# Designing a nanobody against ribonuclease VapC

The target is VapC, a ribonuclease from Campylobacterota. The site is mostly helical, with adjoining loops, and mixes hydrophobic and charged side chains. All structures and outcomes here are computed predictions, and none comes from an assay.

Target sequence: MILLDTNILIQILKGDKITTDKVESLPESIAISSISAMELYYGAFNKKEVRKIEKFISLFEIIHLSREISTKSIKLIQTYAKSHNLDIPDSLIASTAIVNRCKLLTYNVRDFKYIDGIELS

Starting nanobody sequence: QVQLQESGGGLVQTGGSLRLSCKASGRTSSIFAMAWSRQAPGKQREFVASISLIDDDTYYSGSVKGRFTVSRDNAKETVYLQMNDLKPEDSAVYYCAARGFSSRGRGLEGYGYWGRGTQVTVSS

This is the structural model for those sequences.
């Protein structure tokens, strides 16, 4: 299972054909974190775009937060926030991937590659 | 971690036109909207125009609607402001701004990335 980071989703929404073709060619099932879903809705330009995002999100399985993901995120922040500037959304996305044994697909590889237990696609 | 660079400012006569450009670089995959604001000497910064990078929907302040057009070049992560029928009251420093997912607040406060600005001066 491949977890898509929010920046992959934004590029698809912006109509980037390279990103869309890459995701459609993936040999594994696709999921998104509930954090990415919230980031897309929070970023919506207006209510028309909220409706577009709702339809888009419905194409993906959502992996919801859990106590295990929250616990992992606390440890990631404790370990990496001051050394690598890991922020809370990225810690939750990384923890979602680690706990669920997903590969993470992202355009910001440097933001994640240092995290112990992460597997990048 | 998004960097914005404005260009195209200058001196123009009343009734003239200018086109401003703003190039975004860095983590541009994380931004979803861009805006133009301006600040004249002794005045507060005010909203001018904004554009969605997802579906190209736009908003304009009342003072520029019908005279200014915001547009973008998706391939180059560049936003433009075409300013027509310029008036002396349009003289200001024009700032480009971008909205990412970690930005908080309403209106211009929700824009977390800002350029250094470009001066526009409209003479009579």
């Amino acid at each position: 299972m491949i977890l898509l980071d929010t920046n992959i989703l934004i590029q698809i929404l912006k109509g980037d054909k390279i990103t869309t073709d890459k995701v459609e060619s993936l040999p594994e099932s696709i999921a998104i974190s509930s954090i990415s879903a919230m980031e897309l809705y929070y970023g919506a330009f207006n209510k028309k775009e909220v409706r577009k995002i709702e339809k888009f999100i419905s194409l993906f399985e959502i992996i919801h937060l859990s106590r295990e993901i929250s616990t992992k995120s606390i440890k990631l922040i404790q370990t990496y926030a001051k050394s690598h500037n890991l922020d809370i959304p990225d810690s939750l996305i990384a923890s979602t991937a680690i706990v669920n044994r997903c590969k993470l697909l992202t355009y910001n590889v440097r933001d994640f590659k240092y995290i112990d237990g992460i597997e990048l696609s | 971690q998004v960097q914005l660079q404005e260009s195209g400012g200058g001196l123009v006569q009343t009734g003239g036109s200018l086109r401003l450009s703003c190039k975004a670089s860095g983590r541009t995959s994380s931004i979803f909207a861009m805006a133009w604001s301006r600040q004249a000497p002794g005045k507060q910064r005010e909203f001018v125009a904004s554009i969605s990078l997802i579906d190209d929907d736009t908003y304009y302040s009342g003072s520029v609607k019908g005279r200014f057009t915001v547009s973008r070049d998706n391939a180059k992560e560049t936003v433009y402001l075409q300013m027509n029928d310029l008036k002396p009251e349009d003289s200001a420093v024009y700032y480009c701004a971008a909205r990412g997912f970690s930005s908080r607040g309403r209106g211009l406060e929700g824009y977390g990335y800002w350029g250094r600005g470009t001066q526009v001066t409209v003479s009579s």

Residues are numbered sequentially along each chain, not by an antibody scheme. Every substitution is in the binder, and each design is made from and compared with the best design so far.

1. What does F32M do in CDR1? The original Phe32 rests against the target's Gly43. Predicted binding is greatly improved, and this becomes the best design so far. Met32 keeps that contact and also reaches the target's Ile10, although the binder's Asp57 loses its salt bridge to the target's Lys48. A flexible hydrophobic chain probably fits between these residues better than a rigid ring.

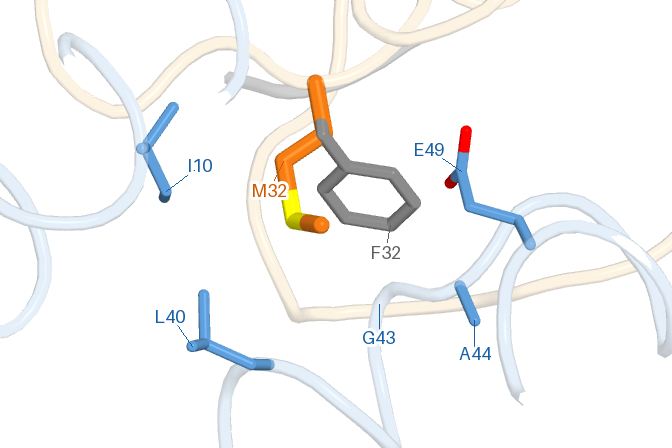
F32M near the target's Ile10, Leu40 and Gly43, with the old side chain gray, the new one orange and target residues blue. Dashes in these pictures mark polar contacts in a single prediction; the text follows the consensus of the predictions, so the two can differ.

2. How does A33E/Y59M/R99T fare? Ala33 in CDR1 and Tyr59 in CDR2 lie against the target's Phe45, while Arg99 in CDR3 hydrogen-bonds to the backbone of the target's Gly43. The design is expected to be a much weaker binder and is dropped. No reliable bound arrangement emerges. Placing a charge against an aromatic ring may be costly, but any of the substitutions could be responsible.

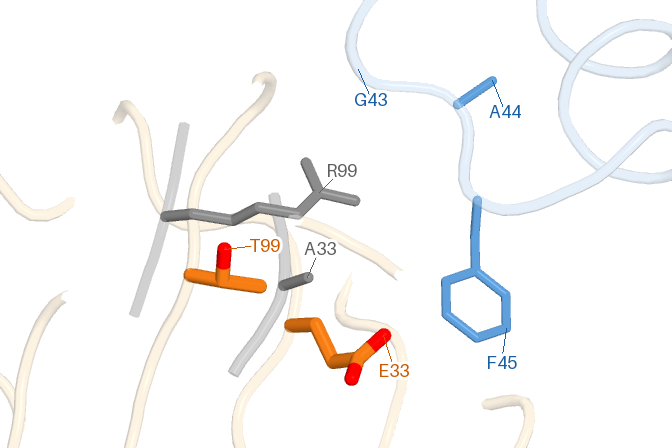
R99T and A33E beside the target's Gly43, Ala44 and Phe45.

3. What follows from S52F/D57Q/F101K? In CDR2, Ser52 and Asp57 touch the target's Phe45 and hydrogen-bond to its Glu49 and Asn46, respectively. Phe101 in CDR3 covers the target's Thr6, Ile10 and Glu39. This set is predicted to weaken binding sharply and is discarded. The binder's placement becomes uncertain, so crowding at position 52 and a charge beside the target's Ile10 remain only possible explanations.

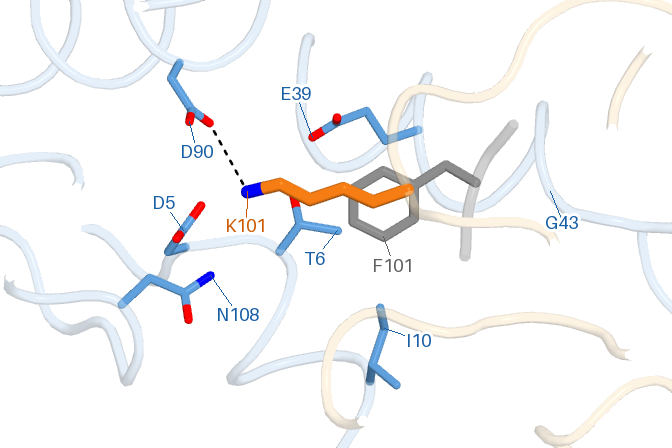
F101K among the target's Thr6, Ile10, Glu39 and Asp90.

4. What about D55E/F101P/R104S? Asp55 in CDR2 sits near a like charge, the target's Glu49. In CDR3, Phe101 contacts the target's Thr6, Ile10 and Glu39, and Arg104 grazes its Tyr42. The combination is predicted to bind better and is carried forward. Glu55 forms a salt bridge with the target's Lys52 and a backbone hydrogen bond to its Glu49. Pro101 retains the Ile10 and Glu39 contacts, and Ser104 settles against Tyr42. The binder's Asp57 regains its salt bridge, and its framework Asn74 bonds to the backbone of the target's Lys14. Glutamate's longer reach may turn a repulsion into an attraction, though its share cannot be separated.

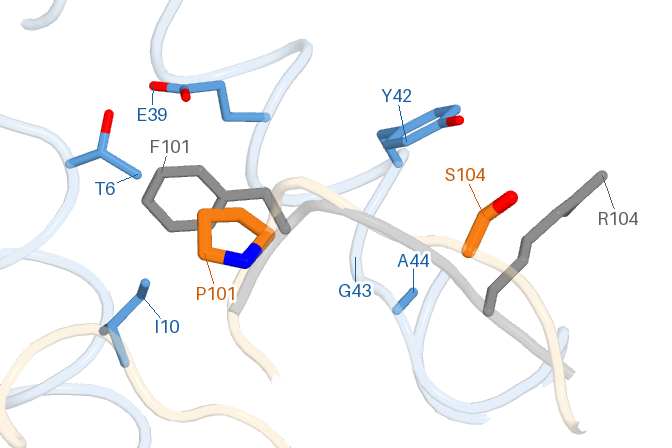
F101P and R104S with the target's Thr6, Ile10, Glu39 and Tyr42.

5. Where does S30L/I54F/R99F lead? Ser30 in CDR1 skims the target's Asn7, Ile10 and Asn108. Ile54 in CDR2 nestles among the target's Leu13, Glu49 and Lys52, and Arg99 bonds to its Gly43 backbone. Predicted binding is greatly reduced, and nothing is kept. Leu30 leans on Asn7 and Phe54 extends to the target's Ile53, but Phe99 finds no stable partner. The binder's Glu55 loses its salt bridge, and its Thr28 loses a backbone hydrogen bond to the target's Lys14. The added hydrophobic contact apparently cannot repay these polar losses.

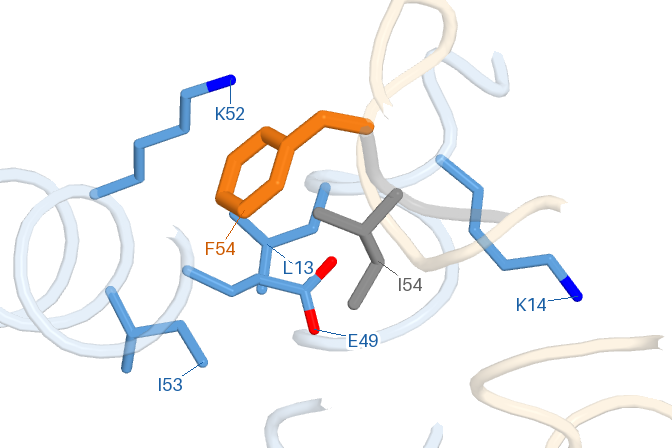
I54F among the target's Leu13, Glu49, Lys52 and Ile53.

6. What happens with S29M? Ser29 in CDR1 sits against the target's Gln11 and Tyr107. The substitution is predicted to destabilize the complex severely, so serine stays. No dependable bound structure is found. Because this is the only change, the likely lesson is that the spot has too little room for a long side chain.

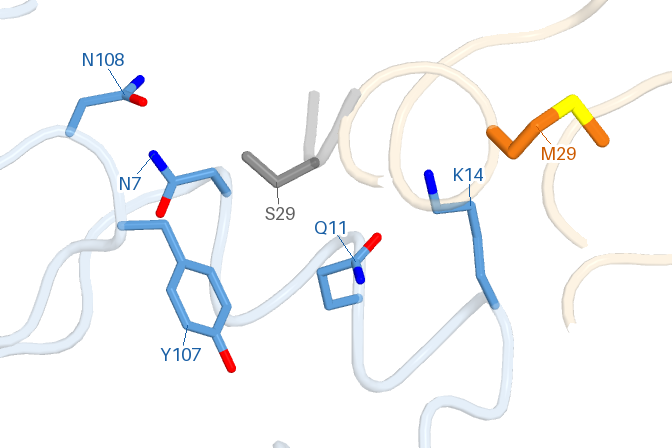
S29M laid onto the earlier design's pose, near the target's Asn7, Gln11 and Tyr107.

7. How does the neighboring S30Y compare? Ser30 has only glancing contact with the target's Asn7, Ile10 and Asn108. Predicted binding is essentially unchanged, and the substitution is not adopted. Tyr30 hydrogen-bonds to the target's Asp5 and rests on Asn7, while the binder's Ser29 loses touch with the target's Tyr107. There seems to be room for a ring here, with gains and losses roughly canceling.

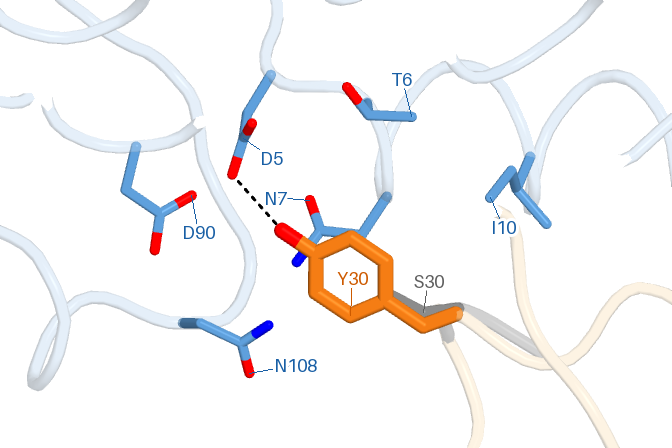
S30Y near the target's Asp5, Asn7, Ile10 and Asn108.

8. What is the effect of D57W/S102Q/R106K? Asp57 touches the target's Phe45, hydrogen-bonds to its Asn46 and pairs with its Lys48. In CDR3, Ser102 and Arg106 just brush the target's Tyr42 and Asn46, respectively. The design is predicted to bind about as well as before and is set aside. Trp57 lies against all of Asp57's partners without the polar bonds, Gln102 hydrogen-bonds to the target's Glu39, and Lys106 makes no lasting contact. The new interactions may simply offset the old.

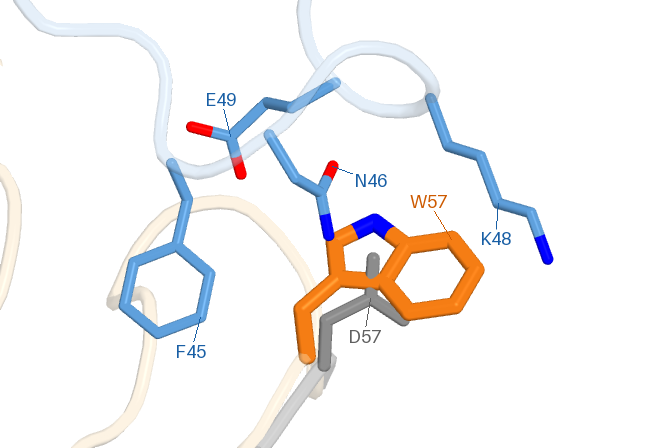
D57W beside the target's Phe45, Asn46 and Lys48.

9. What comes of I31L/S102R/G110A? Ile31 in CDR1 makes a backbone hydrogen bond to the target's Lys14. In CDR3, Ser102 brushes the target's Tyr42, and Gly110 has no persistent contact. These substitutions are predicted to strengthen binding, giving a new best design so far. Leu31 keeps the backbone bond, and Ala110 stays off the target. Arg102 lies along the target's Glu39 and Pro89 and forms salt bridges with its Glu39, Asp87 and Asp90. The binder's Pro101 now reaches the target's Thr6, and Ser104 bonds to the Tyr42 backbone. A positive charge entering an acidic cluster is the likeliest cause, though this design does not isolate it.

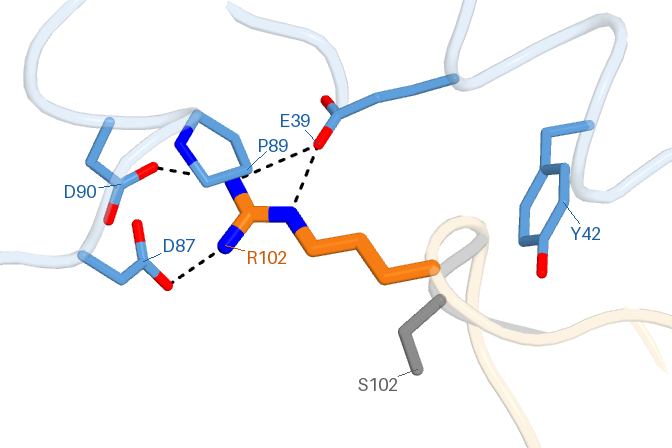
S102R with the target's Glu39, Asp87, Pro89 and Asp90.

10. How does S52N/I54V/S104M turn out? Ser52 touches the target's Phe45 and bonds to its Glu49, Ile54 contacts its Leu13, Glu49 and Lys52, and Ser104 rests on its Tyr42 and bonds to that residue's backbone. The design is predicted to bind far worse and goes no further. Asn52 and Val54 keep the same partners, but Met104 loses the hydrogen bond and hardly meets Tyr42. The binder's Ser50 and Asp57 leave the target's Phe45, and Asp57 no longer bonds to the target's Asn46. Even modest size changes may shift CDR2, although the loss at position 104 could matter too.

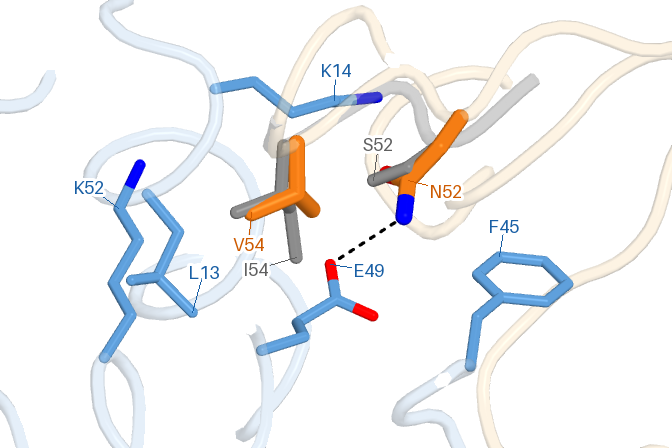
I54V and S52N near the target's Leu13, Phe45, Glu49 and Lys52.

11. What does T58Y bring to CDR2? Thr58 is at the fringe of the target's Phe45. Predicted binding stays about level, so threonine is retained. Tyr58 is just as peripheral, suggesting that the ring adds little interface. The binder's Asp57 loses its salt bridge to the target's Lys48 at no evident cost.

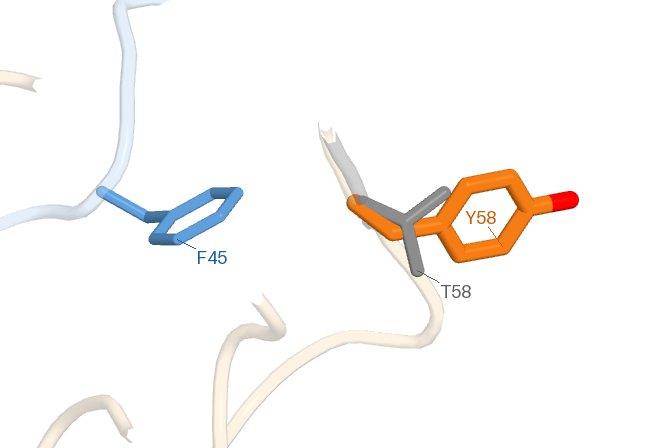
T58Y beside the target's Phe45.

12. What results from R102M? Arg102 packs against the target's Glu39 and Pro89 and pairs with its Glu39, Asp87 and Asp90. The variant is expected to be a weaker binder, and arginine stays. Met102 preserves the packing but cannot form salt bridges, and the binder's Pro101 slips off the target's Thr6. This suggests that charge matters here beyond filling space.

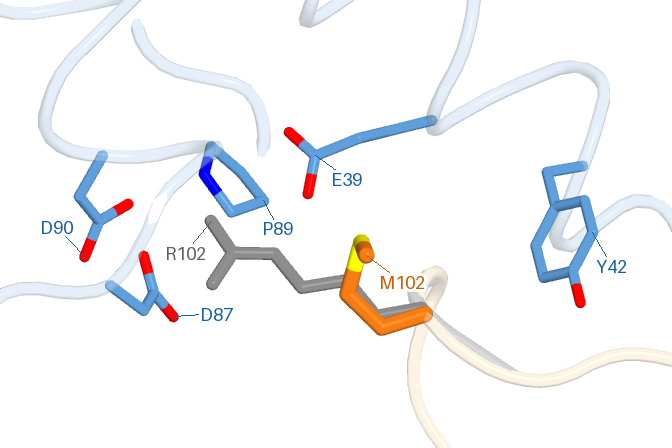
R102M among the target's Glu39, Asp87, Pro89 and Asp90.

13. How does I54L/R99N/P101T perform? Ile54 contacts the target's Leu13, Glu49 and Lys52, Arg99 bonds to its Gly43 backbone, and Pro101 covers its Thr6, Ile10 and Glu39. Predicted binding is reduced, and the set is left behind. Leu54 trades packing on Lys52 for a backbone hydrogen bond, while Asn99 has no steady partner. Thr101 hydrogen-bonds to Glu39 but gives up Thr6 and Ile10. A looser CDR3 grip is plausible, though no single substitution can be blamed.

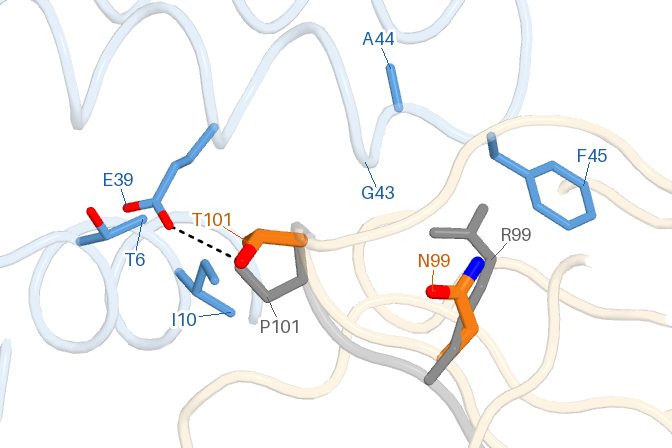
P101T and R99N with the target's Thr6, Ile10, Glu39 and Gly43.

14. What does I51V do in CDR2? Ile51 scarcely reaches the target's Phe45. There is no appreciable change in predicted binding, and isoleucine remains. Val51 is equally marginal, so the lost methylene probably contributes little to the interface.

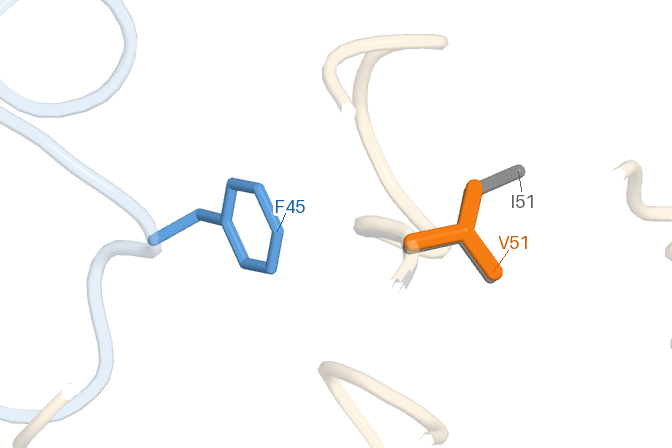
I51V near the target's Phe45.

15. And what of R102L? Arg102 lies against the target's Pro89 and bridges to its Glu39, Asp87 and Asp90. Leucine is predicted to weaken binding and is not kept. Like methionine, it packs against Glu39 and Pro89 while leaving the acidic cluster without its positive partner. A new salt bridge between the binder's Glu77 and the target's Lys14 apparently does not compensate.

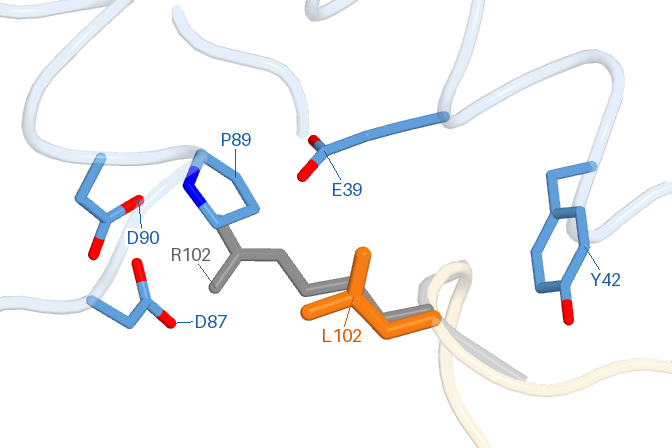
R102L beside the target's Glu39, Asp87, Pro89 and Asp90.

16. What happens under R27Y/L53D/R102K? Arg27 in CDR1 forms a salt bridge with the target's Asp111, Leu53 in CDR2 rests on its Lys14, and Arg102 engages its acidic cluster. The combination is predicted to destabilize the complex greatly and is rejected. No trustworthy bound model emerges. Losing Arg27's charge or Leu53's packing could be responsible, so lysine at position 102 cannot be judged separately.

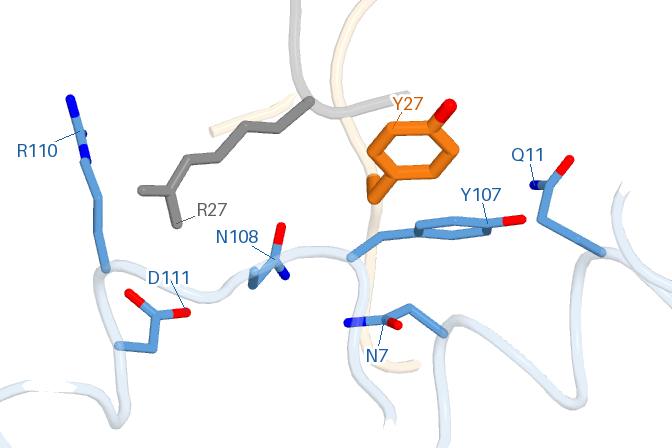
R27Y near the target's Tyr107, Arg110 and Asp111.

The best design overall is design 9, which carries I31L/F32M/D55E/F101P/S102R/R104S/G110A. It is predicted to bind far better than the starting nanobody, with a confidently modeled interface.

Final sequence: QVQLQESGGGLVQTGGSLRLSCKASGRTSSLMAMAWSRQAPGKQREFVASISLIEDDTYYSGSVKGRFTVSRDNAKETVYLQMNDLKPEDSAVYYCAARGPRSSGRGLEAYGYWGRGTQVTVSS

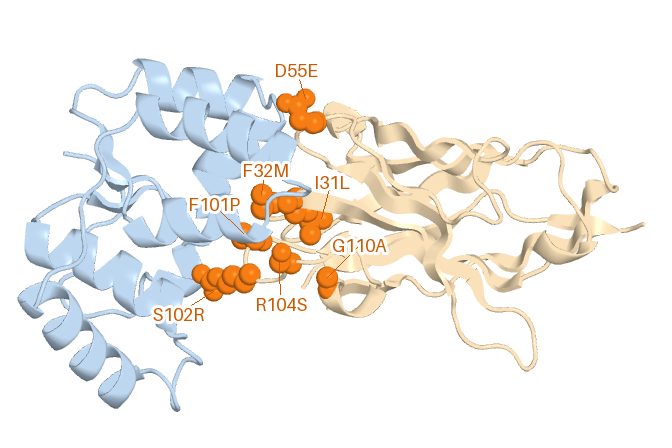
The final complex, with the target pale blue, the binder pale orange and side chains that differ from the start as orange spheres.

What does this target want from a binder? The clearest predictions favor flexible, hydrophobic methionine at binder position 32, against the target's Ile10 and Gly43. They also favor arginine at 102, facing the target's Glu39, Asp87 and Asp90, and small serine at 29.

With less certainty, because they were changed only in combinations, they favor binder Glu55 opposite the target's Lys52, compact Pro101 over its Ile10, and Ser104 against its Tyr42. The same caution applies to keeping binder Arg27 for the target's Asp111, Ile54 for its Leu13, and Arg99 for its Gly43 backbone. The binder's Ala33, Ser50, Ser52, Asp57 and Tyr59 surround the target's Phe45, while its CDR1 backbone holds the target's Lys14.

The predictions argue against a long side chain at binder position 29 or a hydrophobic replacement at 102, and they suggest care in disturbing the residues around the target's Phe45. The single substitutions tried at binder positions 30, 51 and 58 offer no predicted gain.